Sequence variants of an antibody Fv against a regulator of ribonuclease activity B domain-containing protein

The site on this regulator of ribonuclease activity B domain-containing protein posed a mixed chemical problem. Its strands carried acidic side chains among aromatic and aliphatic ones, so a binder had to cover nonpolar surface without stranding carboxylates away from water or polar partners. All structures and binding outcomes were computed predictions, not measurements.

Target sequence: MDLEDTRNLFANLRENTDWDINGPLLWGYFFVHSSAEPLQALADHLQAQGYSFVELFEQEPEEGGAPFHVLHVERVEIHDEASLDRRNQAFAALAAEKGVEDYDGMDVGPAPALQ

Starting Fv: VH: EVQLVESGGGLVQPGGSLRLSCAASGFKFSDHYMNWVRQAPGKGLEWVGEIKRELTGDTTHYAESVKGRFTISRDDSKNSLYLQMNSLKTEDTAVYYCARTTLIYEKGHYTILFDDPWGQGTTVTVSS VL: DIVMTQTPLSLSVTPGQPASISCKSSQSLLYHINQILFNWVLQKPGQSPQRLIYEATNRSSGVPDRFSGSGSGTDFTLKISRVEAEDVGVYYCMQYYYPYTFGQGTKLEIK

The predicted pose of the binder on its target:
């Protein structure tokens, strides 16, 4: 995931949402690995840094593929193209450091309403 | 091959209690969220509630109309979903269906499916 | 709660003619840039409900290509390009951000 992907994401946000893309949004991050243990360790690390755990689940692919595990964490953050690109690079490096096979992507939605 | 079978419906008086069951087969039950949906006679569909997976806790969500009276639970060792209905009212008269929620991840995108098939339903009648 | 408003509530259609059903939500259903929590559901006479369209535009497996879904945000449309006898039933729109809610239903009949 590179800077051009990040630019395309922000262009998509501007074109297709009425969100305040310069303000807080709910950013989601996905890591994948063949087993759950390194992902659980990564989840514990990220929670200590203020990320929220969403799910750790096994994805069974269609016939002929091996199952893999997905870690989904999230946090309300303010990003621009440069800061998101830096986060993507940092998470790719973190995955490698923790022995996790891949930092696979991110998602974004509106910040949750406070109750 | 995927099958959901509801049971436990019947006639009950207002203020009474009833417990519904949903037996699942043909898929990995423990990997899915499970839902109850009801349909009053001659009326539309109404979501009752959802229970997430045991691994992620006993997290449940309910429609406002049933909060505090209905409790959803699951037993993954028996591939079974339950609905405990207390303080029943005549407006709870309906066919009750169970259905699953499937989470699918594909390369930076995940899909939440309110998935087929639904069960065939069990009828609850709340009447004096 | 998110209110889902369907129009019309009843349709009578000559076979081979098109049909269109509208659903409006009381708030946006675009909760992630790549995910819309909106389905179309069909209940045929005497049957359990079945999913027709997921994420507003995607046909479920086995659904004919004469069915198409469109829309994002708050306004959604289901179109049937050529209605057939097997299409009779009640069509519901559904959103599944908690608490999940359905529209009132649109009954489709053959004229």
């Amino acid at each position: 995931m590179d800077l051009e992907d990040t630019r395309n994401l922000f262009a998509n946000l501007r074109e297709n949402t009425d969100w305040d893309i310069n303000g807080p949004l709910l950013w989601g991050y996905f890591f994948v690995h063949s087993s759950a243990e390194p992902l659980q360790a990564l989840a514990d690390h990220l929670q200590a840094q203020g990320y929220s755990f969403v799910e750790l689940f096994e994805q069974e692919p269609e016939e002929g593929g091996a199952p893999f595990h997905v870690l989904h964490v999230e946090r309300v953050e303010i990003h621009d193209e440069a800061s998101l690109d830096r986060r993507n690079q940092a998470f790719a490096a973190l995955a490698a450091e923790k022995g996790v096979e891949d930092y696979d992507g991110m998602d974004v939605g509106p910040a949750p309403a406070l109750q | 091959e995927v099958q959901l079978v509801e049971s436990g419906g019947g006639l009950v008086q207002p203020g009474g209690s009833l417990r519904l069951s949903c037996a699942a087969s043909g898929f990995k039950f423990s990997d899915h969220y499970m839902n109850w949906v009801r349909q009053a006679p001659g009326k539309g569909l109404e979501w009752v509630g959802e229970i997430k997976r045991e691994l992620t806790g006993d997290t449940t969500h309910y429609a406002e109309s049933v909060k505090g009276r209905f409790t959803i639970s699951r037993d993954d060792s028996k591939n079974s979903l339950y609905l405990q209905m207390n303080s029943l009212k005549t407006e709870d008269t309906a066919v009750y269906y169970c259905a699953r929620t499937t989470l699918i991840y594909e390369k930076g995108h995940y899909t939440i499916l309110f998935d087929d098939p639904w069960g065939q339903g069990t009828t609850v009648t709340v009447s004096s | 709660d998110i209110v889902m408003t369907q129009t019309p509530l009843s349709l009578s259609v000559t076979p081979g003619q098109p049909a269109s059903i509208s659903c409006k939500s009381s708030q946006s259903l675009l909760y992630h840039i790549n995910q819309i929590l909106f389905n179309w559901v069909l209940q045929k006479p005497g049957q359990s409900p079945q999913r027709l369209i997921y994420e507003a535009t995607n046909r479920s497996s086995g659904v004919p290509d004469r069915f198409s879904g469109s829309g994002s945000g708050t306004d959604f449309t289901l179109k049937i390009s050529r209605v057939e006898a097997e299409d009779v039933g009640v069509y519901y729109c559904m959103q599944y951000y908690y608490p999940y809610t359905f529209g009132q239903g649109t009954k489709l009949e053959i004229k």

Binder residues are marked HC (heavy chain) or LC (light chain), and unmarked residues belong to the target. Numbering is sequential along each chain and follows no antibody scheme. Each variant was compared with the parent sequence, the best design at that point, and edits were carried forward only where stated.

(1) LC H32I replaced a CDR-L1 histidine that lay against D107 and hydrogen-bonded to it. The predicted interface was far worse than that of the parent sequence. The Fv could not be placed reliably, leaving no contacts to interpret, but a nonpolar side chain probably suited the carboxylate poorly.

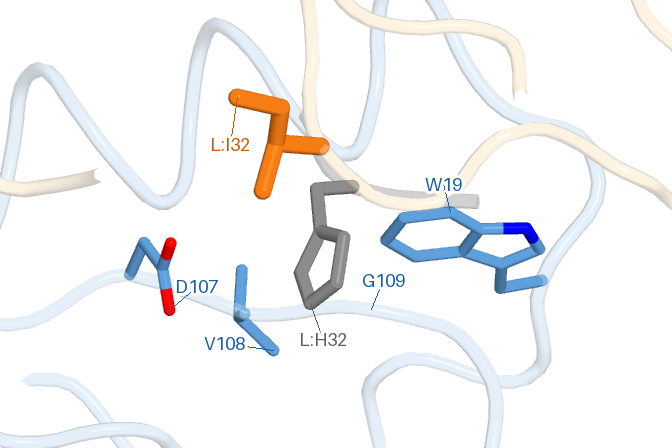
LC H32I near target W19, D107, V108 and G109, with the old side chain gray, the new one orange and target residues blue. These views use one predicted model apiece and draw its polar contacts as dashes; some don't hold up in repeat predictions, and the text doesn't count them.

(2) LC I33F enlarged a residue that touched N12, L13 and V108 and shared a backbone hydrogen bond with V108. As modeled, the edit appeared to leave binding about the same. Phenylalanine lost that bond and rested on L13 and W19, suggesting that alternative hydrophobic packing compensated.

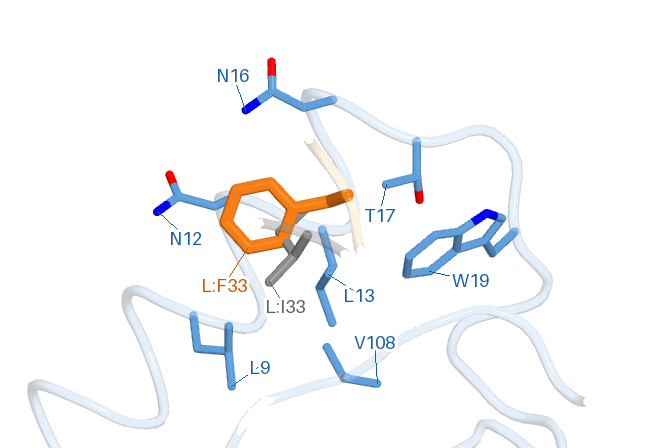
LC I33F with target N12, L13, W19 and V108.

(3) HC L55V shortened a CDR-H2 leucine that only grazed L56. The edit was predicted to leave binding essentially unchanged. Valine made no persistent contact, and there had probably been little to lose.

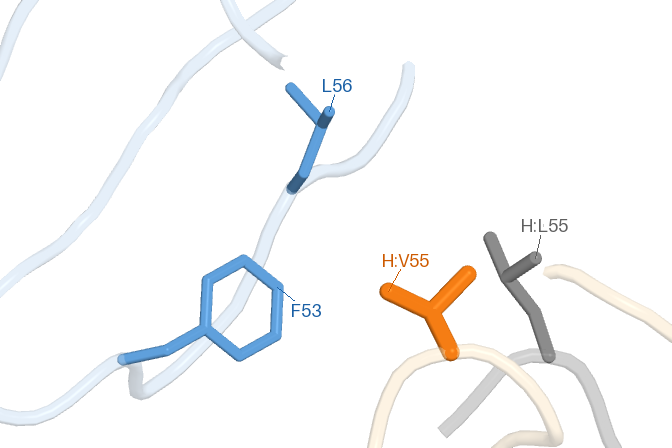
HC L55V beside target F53 and L56.

(4) HC K107H exchanged a CDR-H3 lysine in marginal contact with D104. The computed interface was likely equal to that of the parent sequence. Histidine packed against D104 and hydrogen-bonded to it, while HC R53 gained contact with F57 but lost its bond to the L56 backbone. These changes may have offset one another.

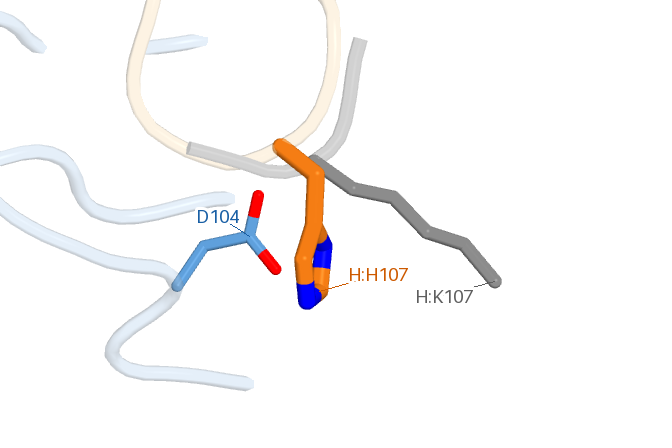
HC K107H beside target D104.

(5) HC I104V removed one carbon from a CDR-H3 residue that brushed Q59. In the model it appeared to enhance binding, and it was carried forward. Valine touched F57 and Q59 only lightly, so the contacts did not explain the gain.

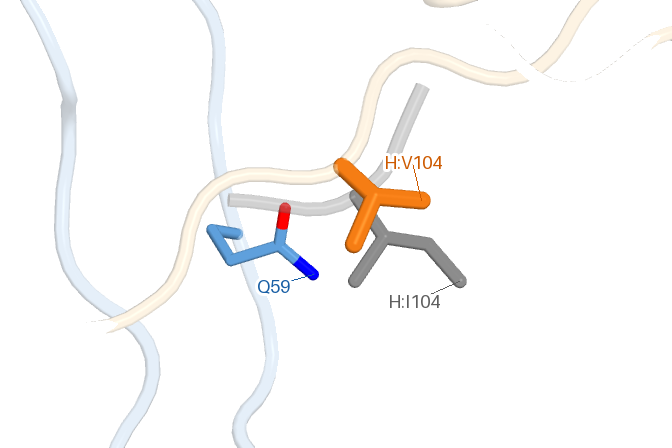
HC I104V near target Q59.

(6) LC Y31V removed an aromatic ring that skimmed V108, G109 and P110. Binding was predicted to stay about the same. Valine remained loosely against G109 and P110, suggesting that the ring had contributed little at this stage. LC H32 also lost its hydrogen bond to D107, without evident cost.

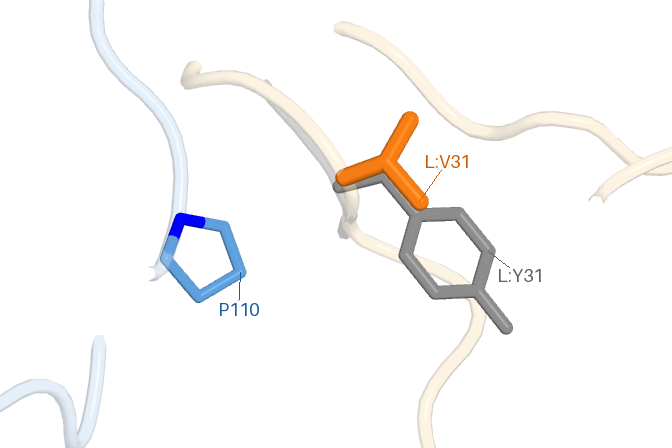
LC Y31V beside target P110.

(7) LC Y31W enlarged the same tyrosine at the fringe of V108, G109 and P110. The predicted interface was worse than that of the parent sequence. Tryptophan kept the same faint contacts, which offered no explanation, although its bulk may have been harder to accommodate than tyrosine or valine.

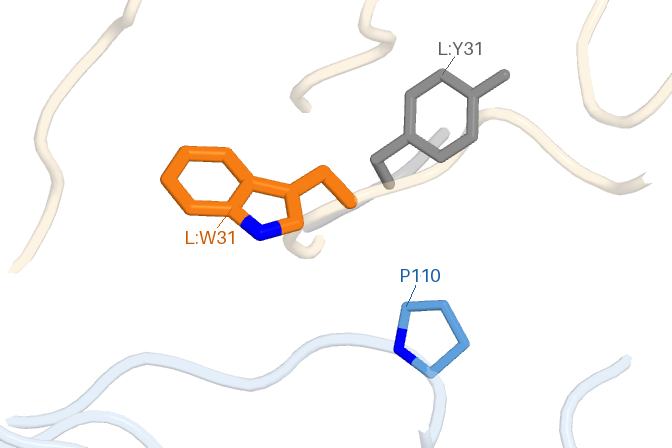
LC Y31W beside target P110.

(8) LC H32G removed the side chain that hydrogen-bonded to D107. As modeled, it appeared to impair binding severely. Glycine only grazed W19 and V108, and both the LC I33 backbone bond to V108 and the HC K28 salt bridge to E58 disappeared. New contacts, including an HC K107 salt bridge to D104, did not compensate. Glycine may have loosened the loop while depriving D107 of a polar neighbor.

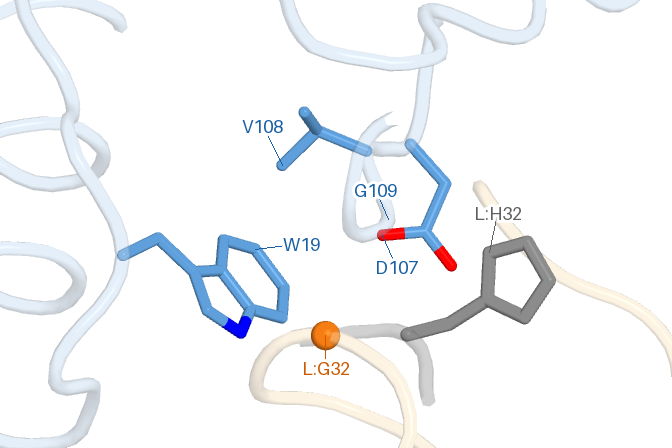
LC H32G with target W19, D107, V108 and G109.

(9) LC N34M replaced a CDR-L1 asparagine that had only slight contact with N12. The edit was predicted to weaken binding greatly. No dependable bound arrangement emerged. That faint original contact could not explain the loss, but the small amide may have supported the loop's shape.

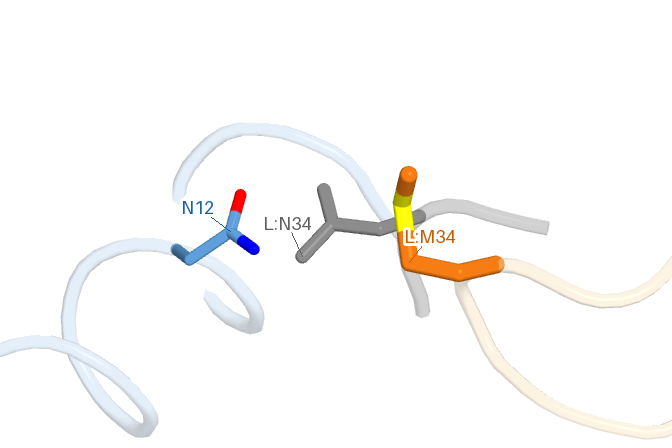
LC N34M near target N12.

(10) HC D31T + LC I33Q changed an aspartate near the like-charged E58 and the isoleucine against N12, L13 and V108. The computed interface was likely on a par with that of the parent sequence. Threonine brushed E58, while glutamine kept the V108 backbone bond and lay against D107. Relief of repulsion may have balanced lost hydrophobic packing, but neither edit was tested alone.

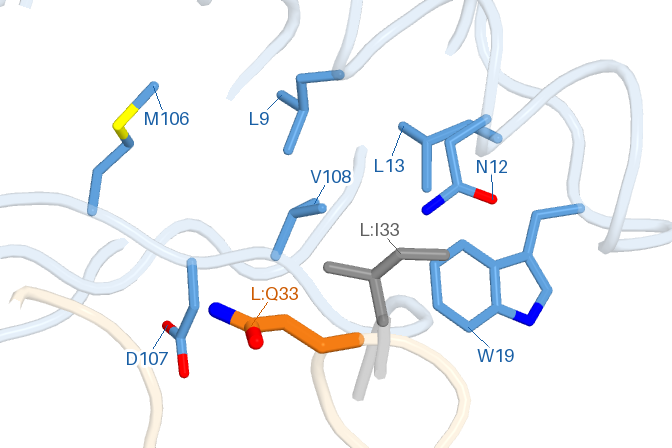
LC I33Q with target N12, L13, D107 and V108.

(11) HC Y33R replaced a CDR-H1 tyrosine that packed against E55 and hydrogen-bonded to it. In the model it appeared to impair binding. Arginine formed a salt bridge with E55, which perhaps failed to repay the cost of burying another positive charge near HC K52 and HC R53.

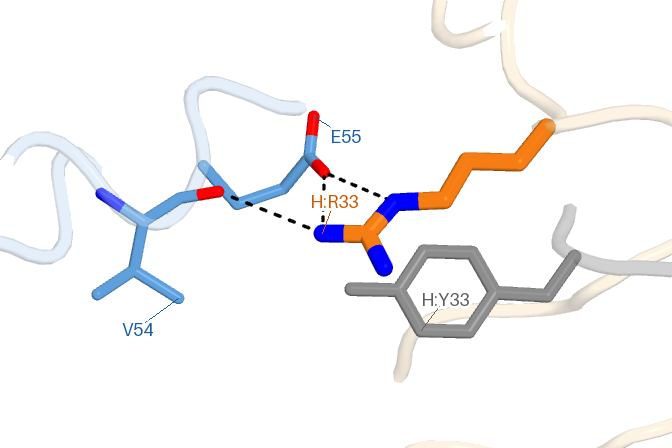
HC Y33R beside target V54 and E55.

(12) LC H32S put a small hydroxyl side chain in place of the histidine bonded to D107. It was predicted to strengthen binding and entered the parent sequence. Serine kept the hydrogen bond, and LC N34 added another to D107, possibly because the smaller neighbor gave it room. Elsewhere, HC Y110 gained contact with E55, and HC R53 lost its salt bridge to that residue.

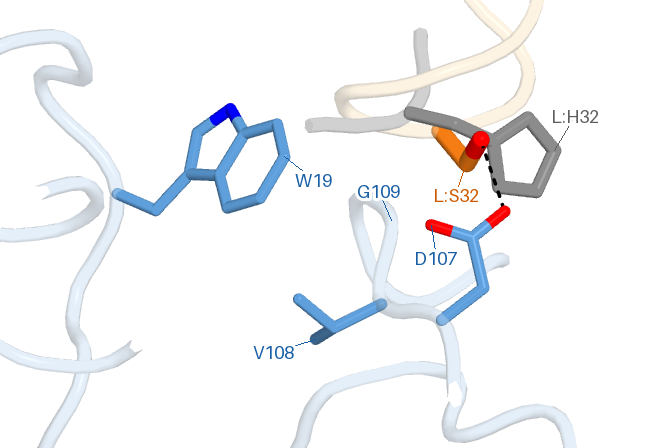
LC H32S with target W19, D107, V108 and G109.

(13) HC T56N + LC L30I changed a threonine that by then only skimmed F53 and L56, and a leucine resting on W19. The predicted interface was better than that of the parent sequence, and both edits were kept. Asparagine hydrogen-bonded to the L56 backbone, whereas isoleucine lightly touched W19 and P110. The new bond was a plausible contributor, but the two effects were not separated.

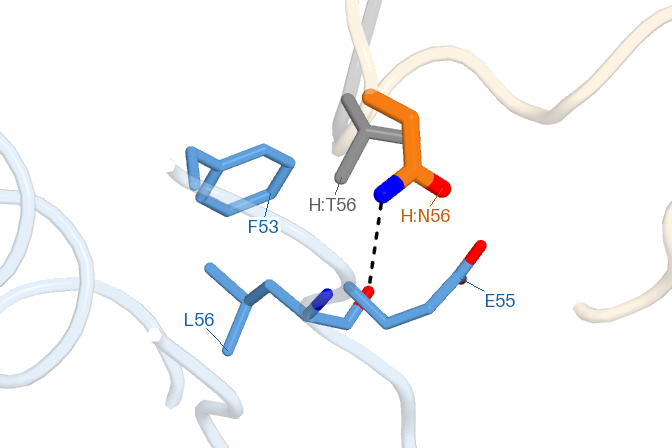
HC T56N with target F53, E55 and L56.

(14) HC R53N shortened a CDR-H2 arginine that now lay against F57 without a salt bridge. As modeled, the edit appeared to enhance binding, and it was retained. Asparagine made no lasting target contact, but HC N56 gained packing against F53. Removing a bulky, unpaired charge may have let the loop settle more favorably.

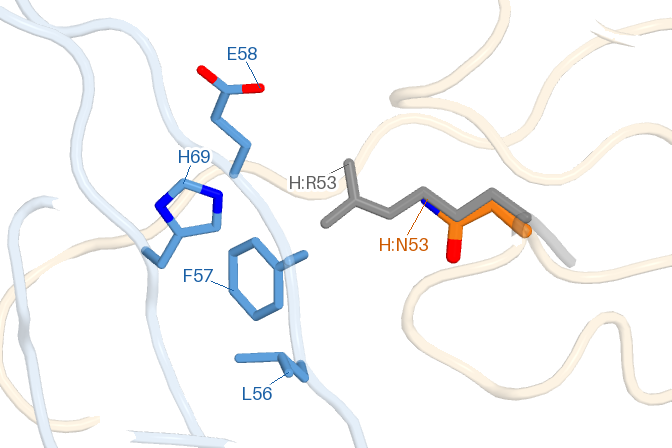
HC R53N with target L56, F57, E58 and H69.

(15) HC G108P constrained a CDR-H3 glycine loosely touching F30 and D104 through D107. Binding was predicted to remain about the same. Proline grazed F30, D104 and M106, and HC Y105 lost its packing on F30. The loop apparently tolerated the restriction without net benefit.

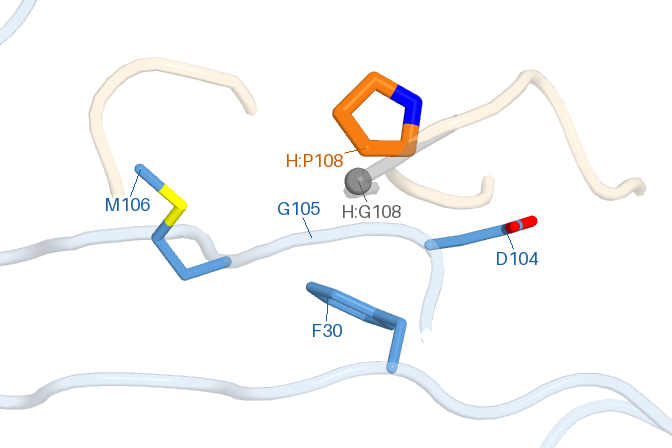
HC G108P with target F30, D104, G105 and M106.

(16) HC Y33S shortened the tyrosine that rested on E55 and hydrogen-bonded to it. The computed interface was likely equal to that of the parent sequence. Serine had no stable target contact, but HC N56 bonded to E55 and HC L103 packed against it, probably standing in for the tyrosine.

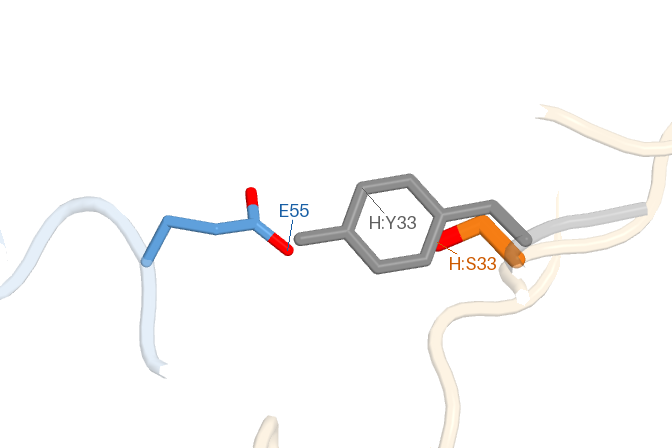
HC Y33S near target E55.

(17) HC L103Y enlarged a CDR-H3 leucine that lay against F57. In the model it appeared to impair binding. Tyrosine still met F57, but HC N56 lost its packing on F53, as did LC Y31 on L26. The larger ring may have shifted how the Fv sat on the target.

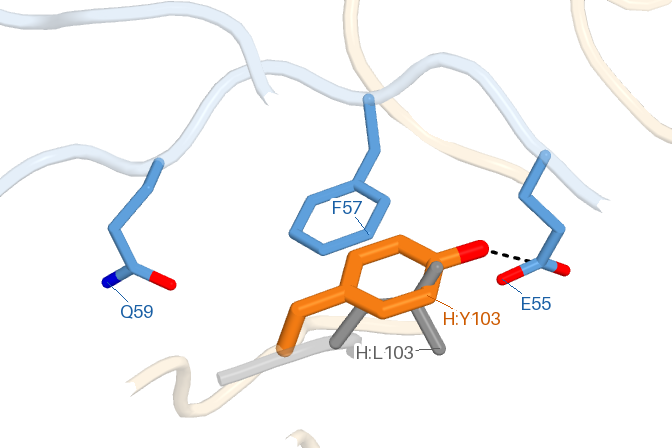
HC L103Y with target E55, F57 and Q59.

The best design was variant 14, which carried HC R53N + T56N + I104V and LC L30I + H32S. Its interface was modeled with confidence, and it was predicted to bind far better than the starting Fv.

Final Fv: VH: EVQLVESGGGLVQPGGSLRLSCAASGFKFSDHYMNWVRQAPGKGLEWVGEIKNELNGDTTHYAESVKGRFTISRDDSKNSLYLQMNSLKTEDTAVYYCARTTLVYEKGHYTILFDDPWGQGTTVTVSS VL: DIVMTQTPLSLSVTPGQPASISCKSSQSLIYSINQILFNWVLQKPGQSPQRLIYEATNRSSGVPDRFSGSGSGTDFTLKISRVEAEDVGVYYCMQYYYPYTFGQGTKLEIK

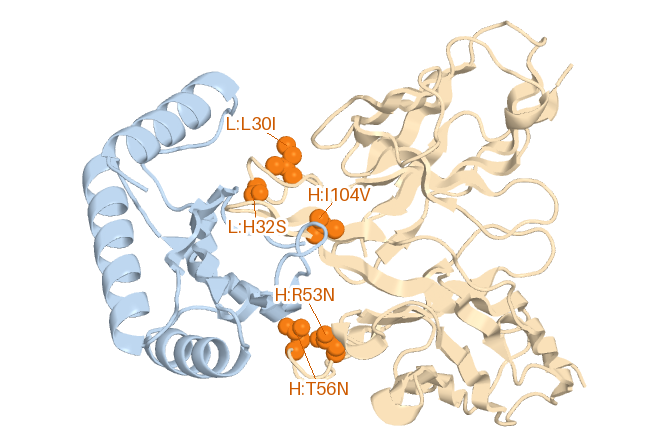
The final complex, with the target pale blue, the binder pale orange and side chains that differ from the start as orange spheres.

Overall, the predictions favored hydrophobic cover for the target's aromatic residues and mostly neutral hydrogen-bond donors for its acids. HC Y105 and HC Y110 covered F30 and F57 while bonding to D104 and E55, respectively, although neither tyrosine was varied. Beside them, HC 103 fared better as leucine than as tyrosine. In CDR-L1, the models preferred small polar residues, LC S32 and LC N34, against D107, with LC I33 covering W19 and pairing with the V108 backbone. In CDR-H2, the preferred design had asparagine in place of arginine at HC 53 and an asparagine at HC 56 that reached the L56 backbone.

The predictions argued most strongly against isoleucine or glycine at LC 32 and methionine at LC 34, and also against tryptophan at LC 31. HC K28 and HC K52 formed salt bridges with E58 and E55 in the final model, but an added arginine at HC 33 was disfavored. Despite the site's acidity, the models favored compact, well-placed polar groups over extra positive charge.